Student: What surface does this antibody Fv cover on its target, a cupin type-2 domain-containing protein from Lacticaseibacillus?

The target sequence is: MSETKLELATLVPYHDHQIASRSLSRRLGITLPLTVYAMAAGETISTETASRTRLFQCLDGALTVIFTDHRTVVEPGAMLVVPAGTAHTLSAEQPCKFMQIESEVRK

The starting design is: VH: QVQLKQSGPGLVQPSQSLSITCTVSGFSLTYHAIHWVRQSPGKGLEWLGVIKVRGGTEYNTPFTSRLSINKDNSKSQVFFKMNSLQSNDTAIYYCARDAPGGRNTFGYWGQGTLVTVSA VL: DILLTQSPVILSVSPGERVSFSCRASQSVFMGLHWYQQRTNGSPRLLIKYISESVSGIPSRFSGSGSGTDFTLSINSVESEDIADYYCQQGVSPPFTFGAGTKLELK

Structure prediction before any mutation:
């Protein structure tokens, strides 16, 4: 199998007033859950508490991650690690794209 | 254009079950949780539970034994079922979704379903 | 469970007056305190989120303030359409709870 180069920020286009996503794991032949999202301004993904640790890497714009008592903004070039069991909400005050990776908890 | 439309009013006999369908439009249940809240003269506004984006549920403790929330993402429908109703369950029942940029901040509400439990 | 105590139970004011609604939490709710209006026969309507953040479509005469456990909703100049019940709500810790409400009426 030859190498594959992905232009992550262009894989999922923006759509007005929408959230779009694309799971890449099967296409890439990997088991690690890997999903790219594009969120229009003002969109929100409701609170989740995942059984796996989530890594959020911003690709375009800025991703706001809302926790119980604070908010964290992730800009392009940054990655936020959200441990398994931590409730979080994803918000786009401006249009944003990000990649989500899920990983098992290491002991 | 975010809308939550609930099934109509109901008269329920004591000890019977309540079923309400919340049909959503203008957004996808794959990205948005749906909360349920009721309003009664005795207890006011009371959070009942939530069905989360991946289908997990969380219920307010007094209702864990008799409340069941399910959904069908492809039909844009959330199904609320509560068993063993008594007269103090008479209330208006609402489904609700978070506001933009909100966490557990109910920005969109259904029109409400009046449920009367006969004596 | 976090108890939210609203006062007063009833506010009677004339149009054009400034009015304030009080909400006190039994423990810190951080920034997760929100305000709703409910008119007769209507569903609750979100007015202010996260203590003081504006909500699209809400008149600018509505404002919120406070921190920790003591919160205030204010209407700068009351209009006749503001006759309603007003509720605070915390979204921090399940079960998410509401205050008992304050009724605003005109003299």
């Amino acid at each position: 199998m030859s190498e594959t180069k992905l232009e992550l920020a262009t894989l999922v286009p923006y759509h007005d007033h929408q959230i779009a996503s694309r799971s890449l794991s099967r296409r890439l032949g990997i088991t690690l859950p890997l999903t790219v999202y594009a969120m229009a301004a003002g969109e929100t993904i409701s609170t989740e508490t995942a059984s796996r640790t989530r890594l959020f890497q911003c690709l375009d714009g800025a991703l706001t991650v809302i926790f119980t008592d604070h908010r964290t903004v992730v800009e392009p070039g940054a990655m936020l690690v959200v441990p398994a069991g931590t409730a979080h909400t994803l918000s786009a005050e401006q249009p944003c794209k990000f990649m989500q990776i899920e990983s098992e908890v290491r002991k | 254009q975010v809308q939550l439309k609930q099934s109509g009013p109901g008269l329920v006999q004591p000890s019977q079950s309540l079923s309400i369908t919340c049909t959503v439009s203008g957004f996808s249940l794959t990205y948005h949780a749906i909360h349920w809240v009721r309003q009664s003269p005795g207890k006011g506004l009371e959070w009942l539970g939530v069905i989360k984006v991946r289908g997990g549920t969380e219920y307010n403790t007094p209702f864990t034994s008799r409340l069941s929330i399910n959904k069908d993402n492809s039909k844009s429908q959330v199904f609320f079922k509560m068993n063993s109703l008594q007269s103090n369950d008479t209330a208006i029942y609402y489904c609700a979704r978070d506001a933009p940029g909100g966490r557990n901040t109910f920005g969109y509400w259904g029109q409400g379903t009046l449920v009367t439990v006969s004596a | 469970d976090i108890l939210l105590t609203q006062s007063p139970v009833i506010l009677s004011v004339s149009p054009g007056e400034r009015v304030s609604f009080s909400c006190r939490a039994s423990q810190s709710v951080f920034m997760g305190l929100h305000w709703y209006q409910q008119r007769t026969n209507g569903s609750p309507r979100l007015l202010i989120k996260y203590i003081s953040e504006s909500v699209s479509g809400i008149p600018s005469r509505f404002s919120g303030s406070g921190s920790g456990t003591d919160f205030t909703l204010s209407i700068n100049s009351v209009e006749s359409e503001d006759i309603a019940d007003y509720y605070c709500q915390q979204g921090v810790s399940p079960p998410f709870t509401f205050g008992a409400g304050t009724k605003l009426e005109l003299k």

Tutor: It covers several strands and adjoining loops, chiefly Ile19 to Ser21, Tyr37, Thr44 to Glu48, Ile66 to Arg71, and Thr89. Target residues have no prefix, while H: and L: mark the binder's heavy and light chains, each numbered sequentially. All structures and binding outcomes here are computed, not measured. Each variant is compared with the parent, the best design so far.

Student: What happens with H: tyrosine 31 to glycine?

Tutor: The variant is predicted to bind much more weakly. In the parent, H:Tyr31 of CDR-H1 rests against Ile19, Tyr37 and Ile45, hydrogen-bonds to Ser21, and pairs backbone to backbone with Ser46. The variant cannot be placed reliably, but glycine removes the whole side chain, so lost packing is a likely cause.

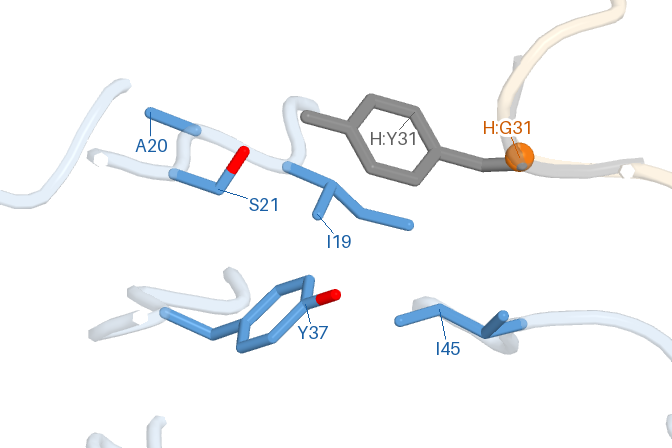
H: tyrosine 31 to glycine on the parent's pose, with the old side chain gray, the new residue orange, and target residues including Ile19, Tyr37 and Ile45 blue. Dashes in these pictures mark polar contacts in a single prediction; some don't hold up in repeat predictions, and the text doesn't count them.

Student: And H: tyrosine 31 to aspartate, with L: glutamate 53 to valine?

Tutor: Predicted binding is far weaker, with no dependable pose. Aspartate would bring charge to a largely hydrophobic patch, while valine cannot keep the salt bridge from L:Glu53 in CDR-L2 to Arg71. Either could hurt.

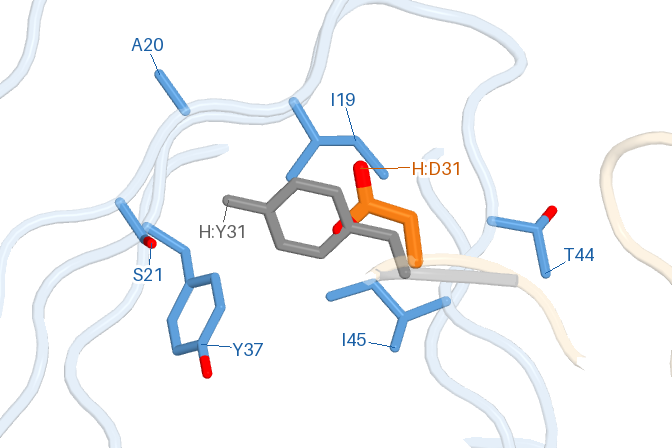
H: tyrosine 31 to aspartate, overlaid near Ile19, Tyr37 and Ile45.

Student: How about H: tyrosine 31 to methionine, with H: glycine 102 to lysine?

Tutor: This pair is also predicted to bind much more weakly. Methionine is hydrophobic but lacks the ring and hydroxyl. H:Gly102 in CDR-H3 only grazes Thr44 and Thr89, and lysine might crowd them, though the variant's placement is too uncertain to tell.

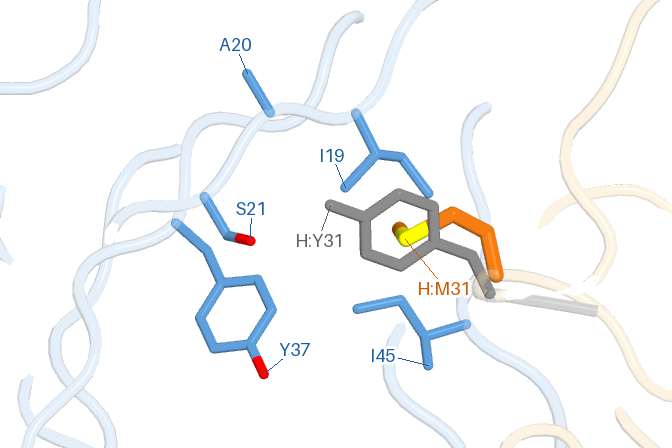
H: tyrosine 31 to methionine, overlaid beside Ile19, Ser21 and Tyr37.

Student: What of H: tyrosine 31 to serine, with L: tyrosine 50 to tryptophan?

Tutor: Much weaker binding is expected, and no trustworthy pose emerges. Serine keeps a hydroxyl but has little of tyrosine's reach. Tryptophan enlarges the CDR-L2 ring that lies against Arg71, so the blame cannot be assigned.

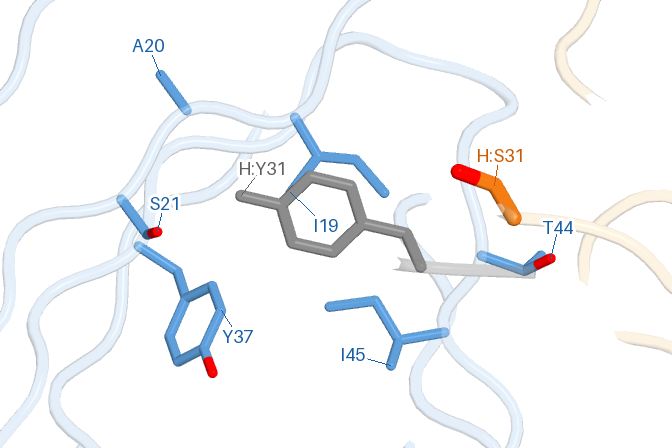
H: tyrosine 31 to serine, with Ile19, Ser21 and Tyr37.

Student: What does H: arginine 103 to serine do?

Tutor: It greatly weakens predicted binding. H:Arg103 in CDR-H3 lies across Ile66, Phe67, Thr68 and Thr89, hydrogen-bonding to Thr68 and the Phe67 backbone. The variant has no reliable pose, but serine is probably too small and polar to cover that surface.

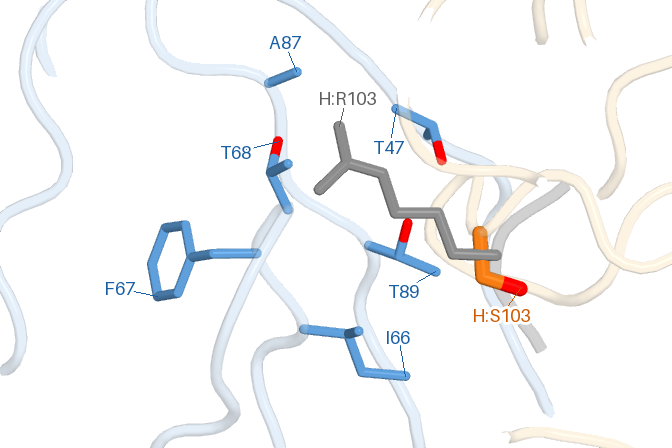
H: arginine 103 to serine, overlaid near Ile66, Phe67, Thr68 and Thr89.

Student: And H: alanine 33 to tyrosine?

Tutor: That variant is predicted to bind more weakly. This CDR-H1 position keeps its backbone hydrogen bond to Ser46, and tyrosine adds packing on Ser46 and Thr47 and a bond to the Thr47 backbone. However, H:Tyr31 loses Tyr37, H:Gly101 trades its Thr44 bond for one to Arg71, and H:Arg103 stops packing against Thr68. The ring seems to gain contacts at its neighbours' expense.

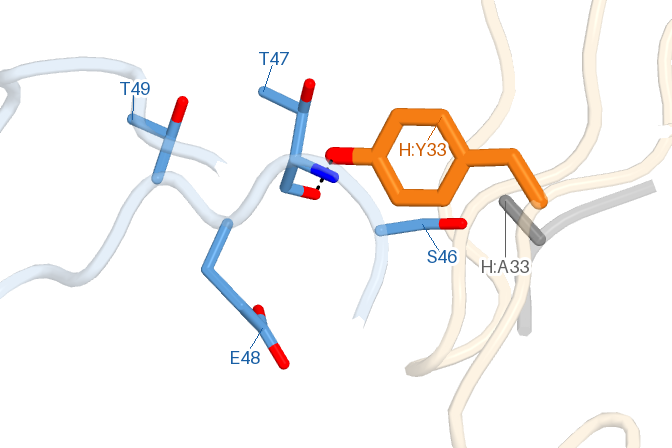
H: alanine 33 to tyrosine, beside Ser46, Thr47 and Glu48.

Student: What about H: alanine 99 to valine?

Tutor: Computed binding is weaker. Either side chain merely brushes Thr44 from CDR-H3, and H:Gly101 gains a backbone bond to Arg71. These contacts do not explain the decline.

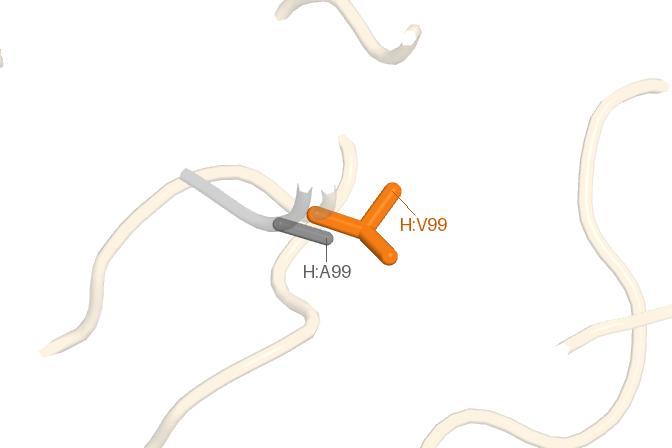
H: alanine 99 to valine, with no target residue near enough to draw.

Student: How does H: arginine 103 to valine fare?

Tutor: It is predicted to bind more weakly. Valine touches Thr47, Ile66 and Thr89 but gives up the packing and hydrogen bonds at Phe67 and Thr68, while L:Tyr50 leaves Arg71. The penalty is smaller than serine's, perhaps because some hydrophobic cover survives.

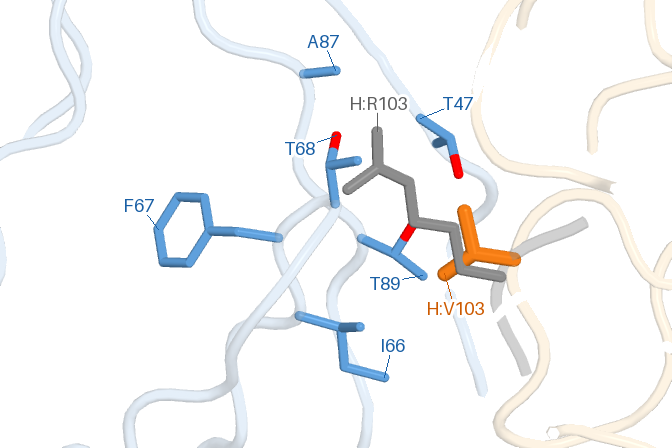
H: arginine 103 to valine, among Thr47, Ile66, Phe67 and Thr89.

Student: And H: tyrosine 31 to asparagine, with L: tyrosine 50 to arginine?

Tutor: The prediction is far weaker binding, without a settled pose. Asparagine probably cannot replace the ring's packing, and L:Arg50 would put a positive charge beside Arg71. Their effects cannot be separated here.

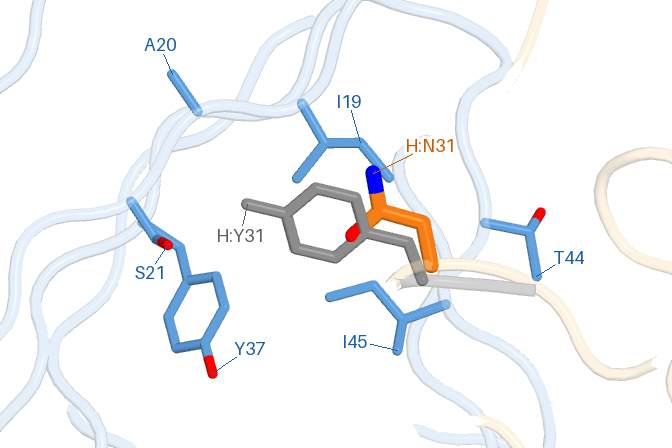
H: tyrosine 31 to asparagine, overlaid near Ile19, Tyr37 and Ile45.

Student: What follows from H: tyrosine 31 to lysine, with L: phenylalanine 30 to lysine?

Tutor: This variant is expected to bind much more weakly, and its placement is unresolved. Two contacting rings become flexible, charged chains: one at the Ile19 patch, the other in CDR-L1, where L:Phe30 meets Thr68 and Asp69. The glycine variant suggests that losing H:Tyr31 could suffice.

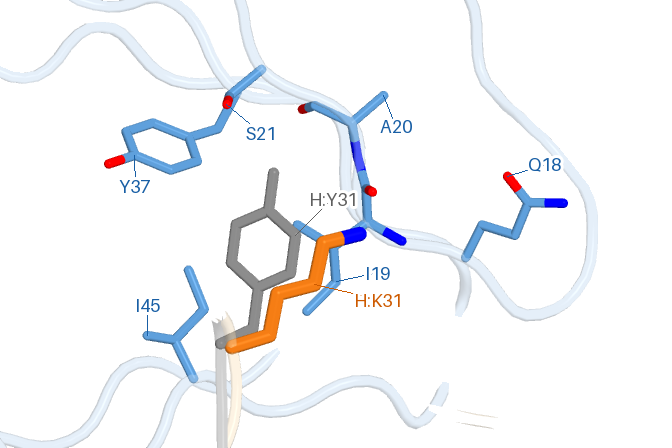
H: tyrosine 31 to lysine, overlaid beside Gln18, Ile19 and Tyr37.

Student: What about H: glycine 101 to tyrosine, with L: phenylalanine 30 to tyrosine?

Tutor: Modelled binding is much weaker, with no credible pose. H:Gly101 brings the CDR-H3 backbone close enough to hydrogen-bond to Thr44, and a ring may not fit there. The light-chain substitution adds only a hydroxyl near Thr68 and Asp69, but it could contribute too.

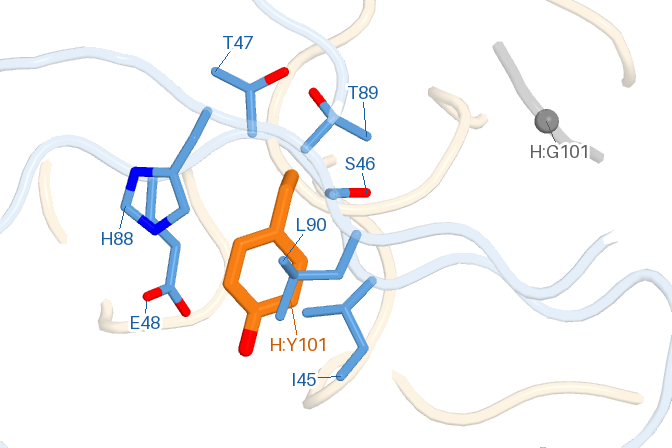
H: glycine 101 to tyrosine, overlaid near Ile45, Ser46, His88 and Thr89.

Student: And H: histidine 32 to asparagine, with H: arginine 103 to leucine?

Tutor: This variant is predicted to bind more tightly and becomes the parent, carrying both substitutions forward. H:Asn32 in CDR-H1 keeps histidine's hydrogen bond to the Thr44 backbone and adds one to Ser46. H:Leu103 retains only the Thr68 packing among arginine's contacts, but its backbone bonds to Thr47. Elsewhere, H:Tyr31 settles against Ser21, H:Asp98 meets Ser46, and H:Arg97 forms a salt bridge with Glu43. The loops may seat better, though this comparison cannot credit either substitution alone.

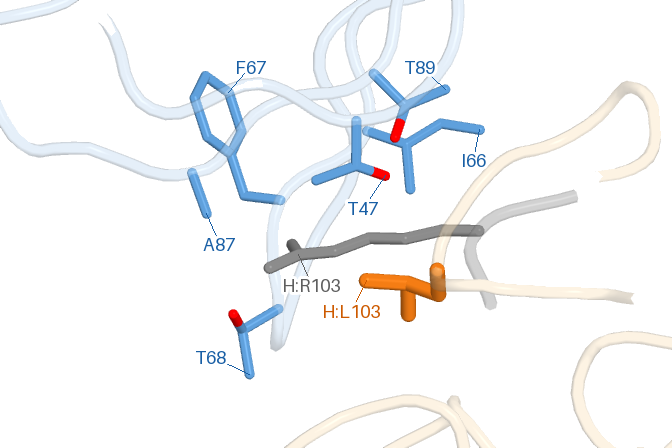
H: arginine 103 to leucine, with Thr47, Ile66, Phe67 and Thr68.

Student: What does H: aspartate 98 to tyrosine do?

Tutor: It weakens predicted binding. This CDR-H3 position still rests on Ser46, and H:Leu103 gains Phe67 and Ala87. But the salt bridges from H:Arg54 to Glu48 and H:Arg97 to Glu43 disappear, and L:Phe30 loses Thr68. The larger residue may shift the surrounding loops unfavorably.

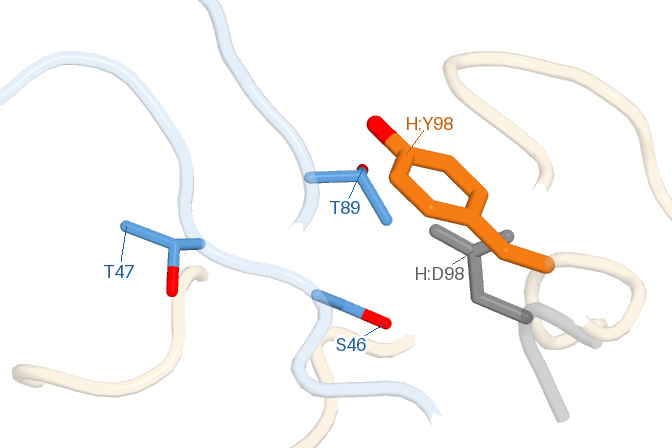
H: aspartate 98 to tyrosine, near Ser46, Thr47 and Thr89.

Student: How about L: phenylalanine 30 to serine?

Tutor: Tighter binding is predicted, so L:Ser30 joins the parent. Serine keeps the Asp69 contact and releases Thr68. H:Leu103 now reaches Thr47 and Phe67, and L:Met31 reaches Asp69. Removing the ring may let these neighbours settle closer. L:Tyr50 loses Ile66, and the salt bridges to Glu43 and Glu48 vanish here too, so those bridges appear dispensable.

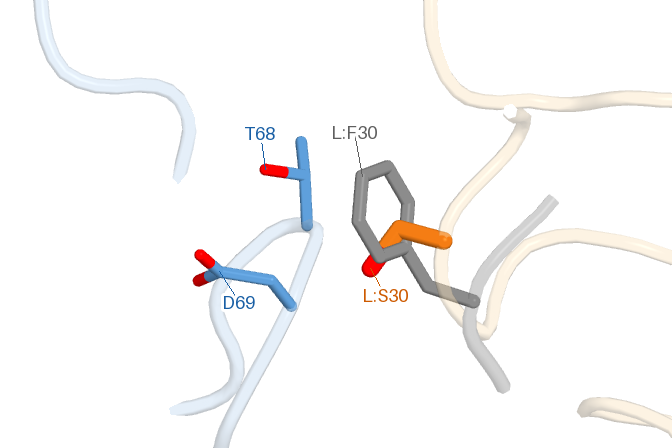
L: phenylalanine 30 to serine, beside Thr68 and Asp69.

Student: And H: aspartate 98 to asparagine?

Tutor: It is predicted to bind far more weakly. Aspartate only skims Ser46 and Thr47 in this parent, whereas asparagine packs against Ser46 and hydrogen-bonds to it. Yet H:Tyr31 loses its bond to the Ser21 backbone, and L:Lys49 approaches the similarly charged Arg71. The contacts hardly explain so large a drop. Since tyrosine also does worse here, aspartate's charge may help organize the loop.

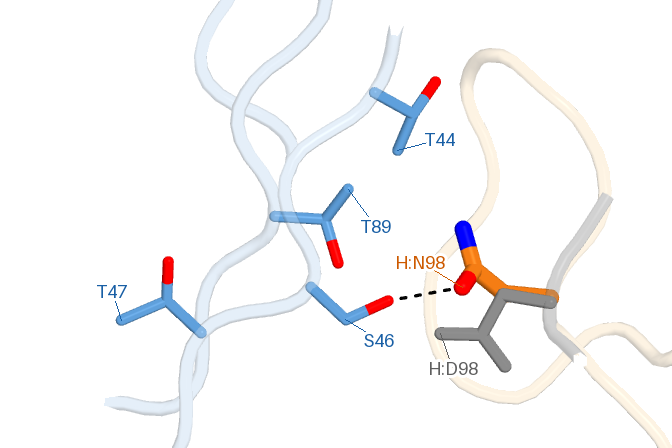
H: aspartate 98 to asparagine, with Thr44, Ser46 and Thr47.

Student: What happens with H: asparagine 32 to arginine?

Tutor: Predicted binding is about unchanged, and the parent keeps asparagine. Arginine preserves the bond to the Thr44 backbone and exchanges the Ser46 bond for packing on Thr44. Histidine makes that backbone bond too, so donating it may matter more than size.

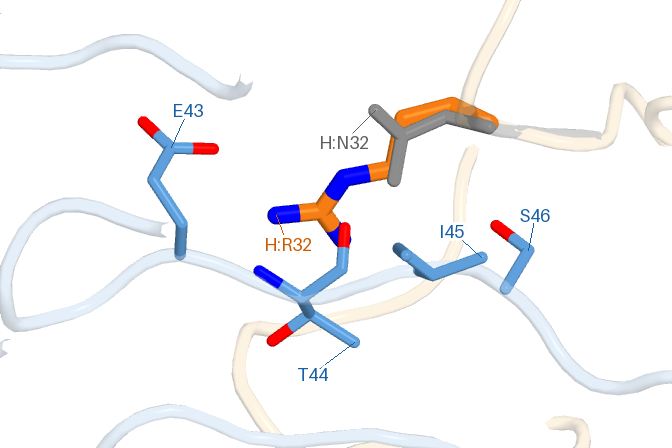
H: asparagine 32 to arginine, near Glu43, Thr44 and Ser46.

Student: What of H: asparagine 32 to glutamine, with H: glycine 101 to proline?

Tutor: The pair is expected to bind much more weakly. Glutamine keeps asparagine's hydrogen bonds and adds another to Thr44. Proline, which has no backbone NH, touches Ile66 but loses glycine's bond to Thr44. L:Ser30 also leaves Asp69, and L:Tyr50 leaves Arg71. Proline is the likelier cause, although no variant isolates it.

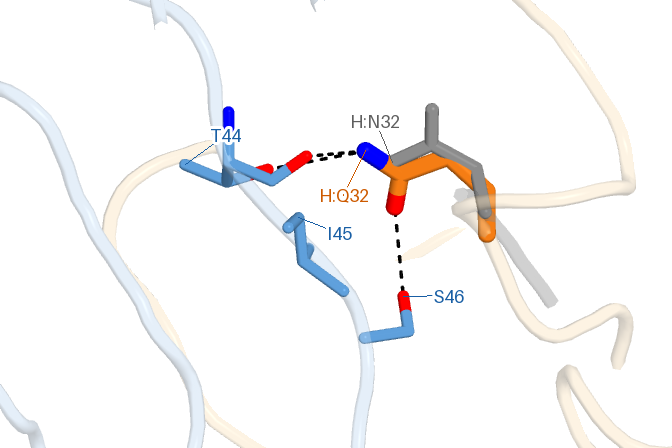
H: asparagine 32 to glutamine, beside Thr44, Ile45 and Ser46.

Student: And H: leucine 103 to arginine?

Tutor: This reversion is predicted to bind much more weakly. Leucine covers Thr47, Ile66, Phe67 and Thr68, whereas arginine meets Ile66 and Thr89 without recovering its original hydrogen bonds. H:Tyr31 loses its packing on Ser21 and its bond to that backbone, and H:Asn32 loses Ser46. This isolates leucine's advantage in the present parent, where it seems to help CDR-H1 stay seated.

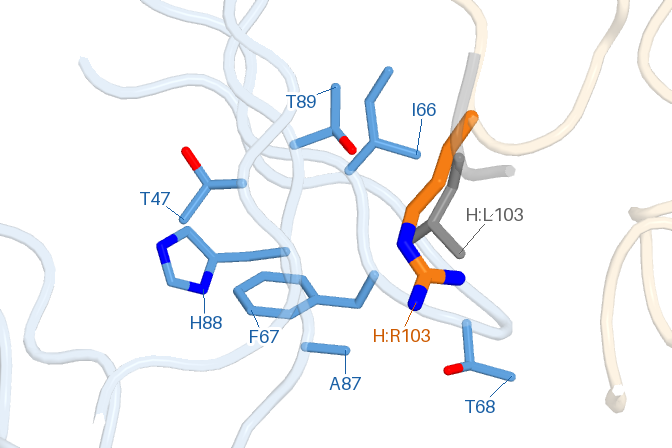
H: leucine 103 to arginine, among Thr47, Ile66, Phe67, Thr68 and Thr89.

Student: Which design is best overall?

Tutor: The one combining H: histidine 32 to asparagine, H: arginine 103 to leucine, and L: phenylalanine 30 to serine. It is predicted to bind much more tightly than the starting design, and its interface is modelled with confidence.

Its sequence is: VH: QVQLKQSGPGLVQPSQSLSITCTVSGFSLTYNAIHWVRQSPGKGLEWLGVIKVRGGTEYNTPFTSRLSINKDNSKSQVFFKMNSLQSNDTAIYYCARDAPGGLNTFGYWGQGTLVTVSA VL: DILLTQSPVILSVSPGERVSFSCRASQSVSMGLHWYQQRTNGSPRLLIKYISESVSGIPSRFSGSGSGTDFTLSINSVESEDIADYYCQQGVSPPFTFGAGTKLELK

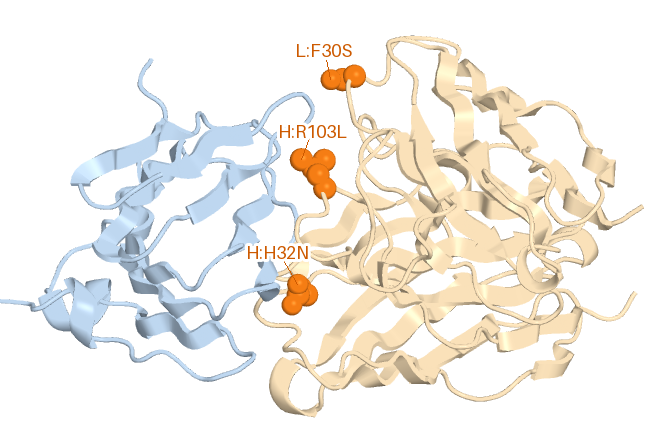
The whole final complex, with the target pale blue, the binder pale orange, and side chains that differ from the start as orange spheres.

Student: So what does this target want from a binder?

Tutor: The predictions favor H:Tyr31 as an anchor, its ring against Ile19, Tyr37 and Ile45 and its hydroxyl toward Ser21. Every variant replacing it does far worse, though only glycine appears alone. Along Thr44 to Ser46, they favor a hydrogen-bond donor such as H:Asn32 or H:Arg32, with small residues, H:Ala33 and H:Gly101, offering backbone bonds.

Across Thr47 and Ile66 to Thr68, they favor hydrophobic H:Leu103, with small L:Ser30 nearby at Asp69. L:Tyr50 and L:Glu53 supply a ring and a negative charge to Arg71, though their separate value is untested.

They disfavor removing the charge of H:Asp98, enlarging H:Ala33 or H:Ala99, and probably replacing H:Gly101. Extra contacts at one position often come with losses elsewhere, so the predictions favor side chains that let the whole interface sit together.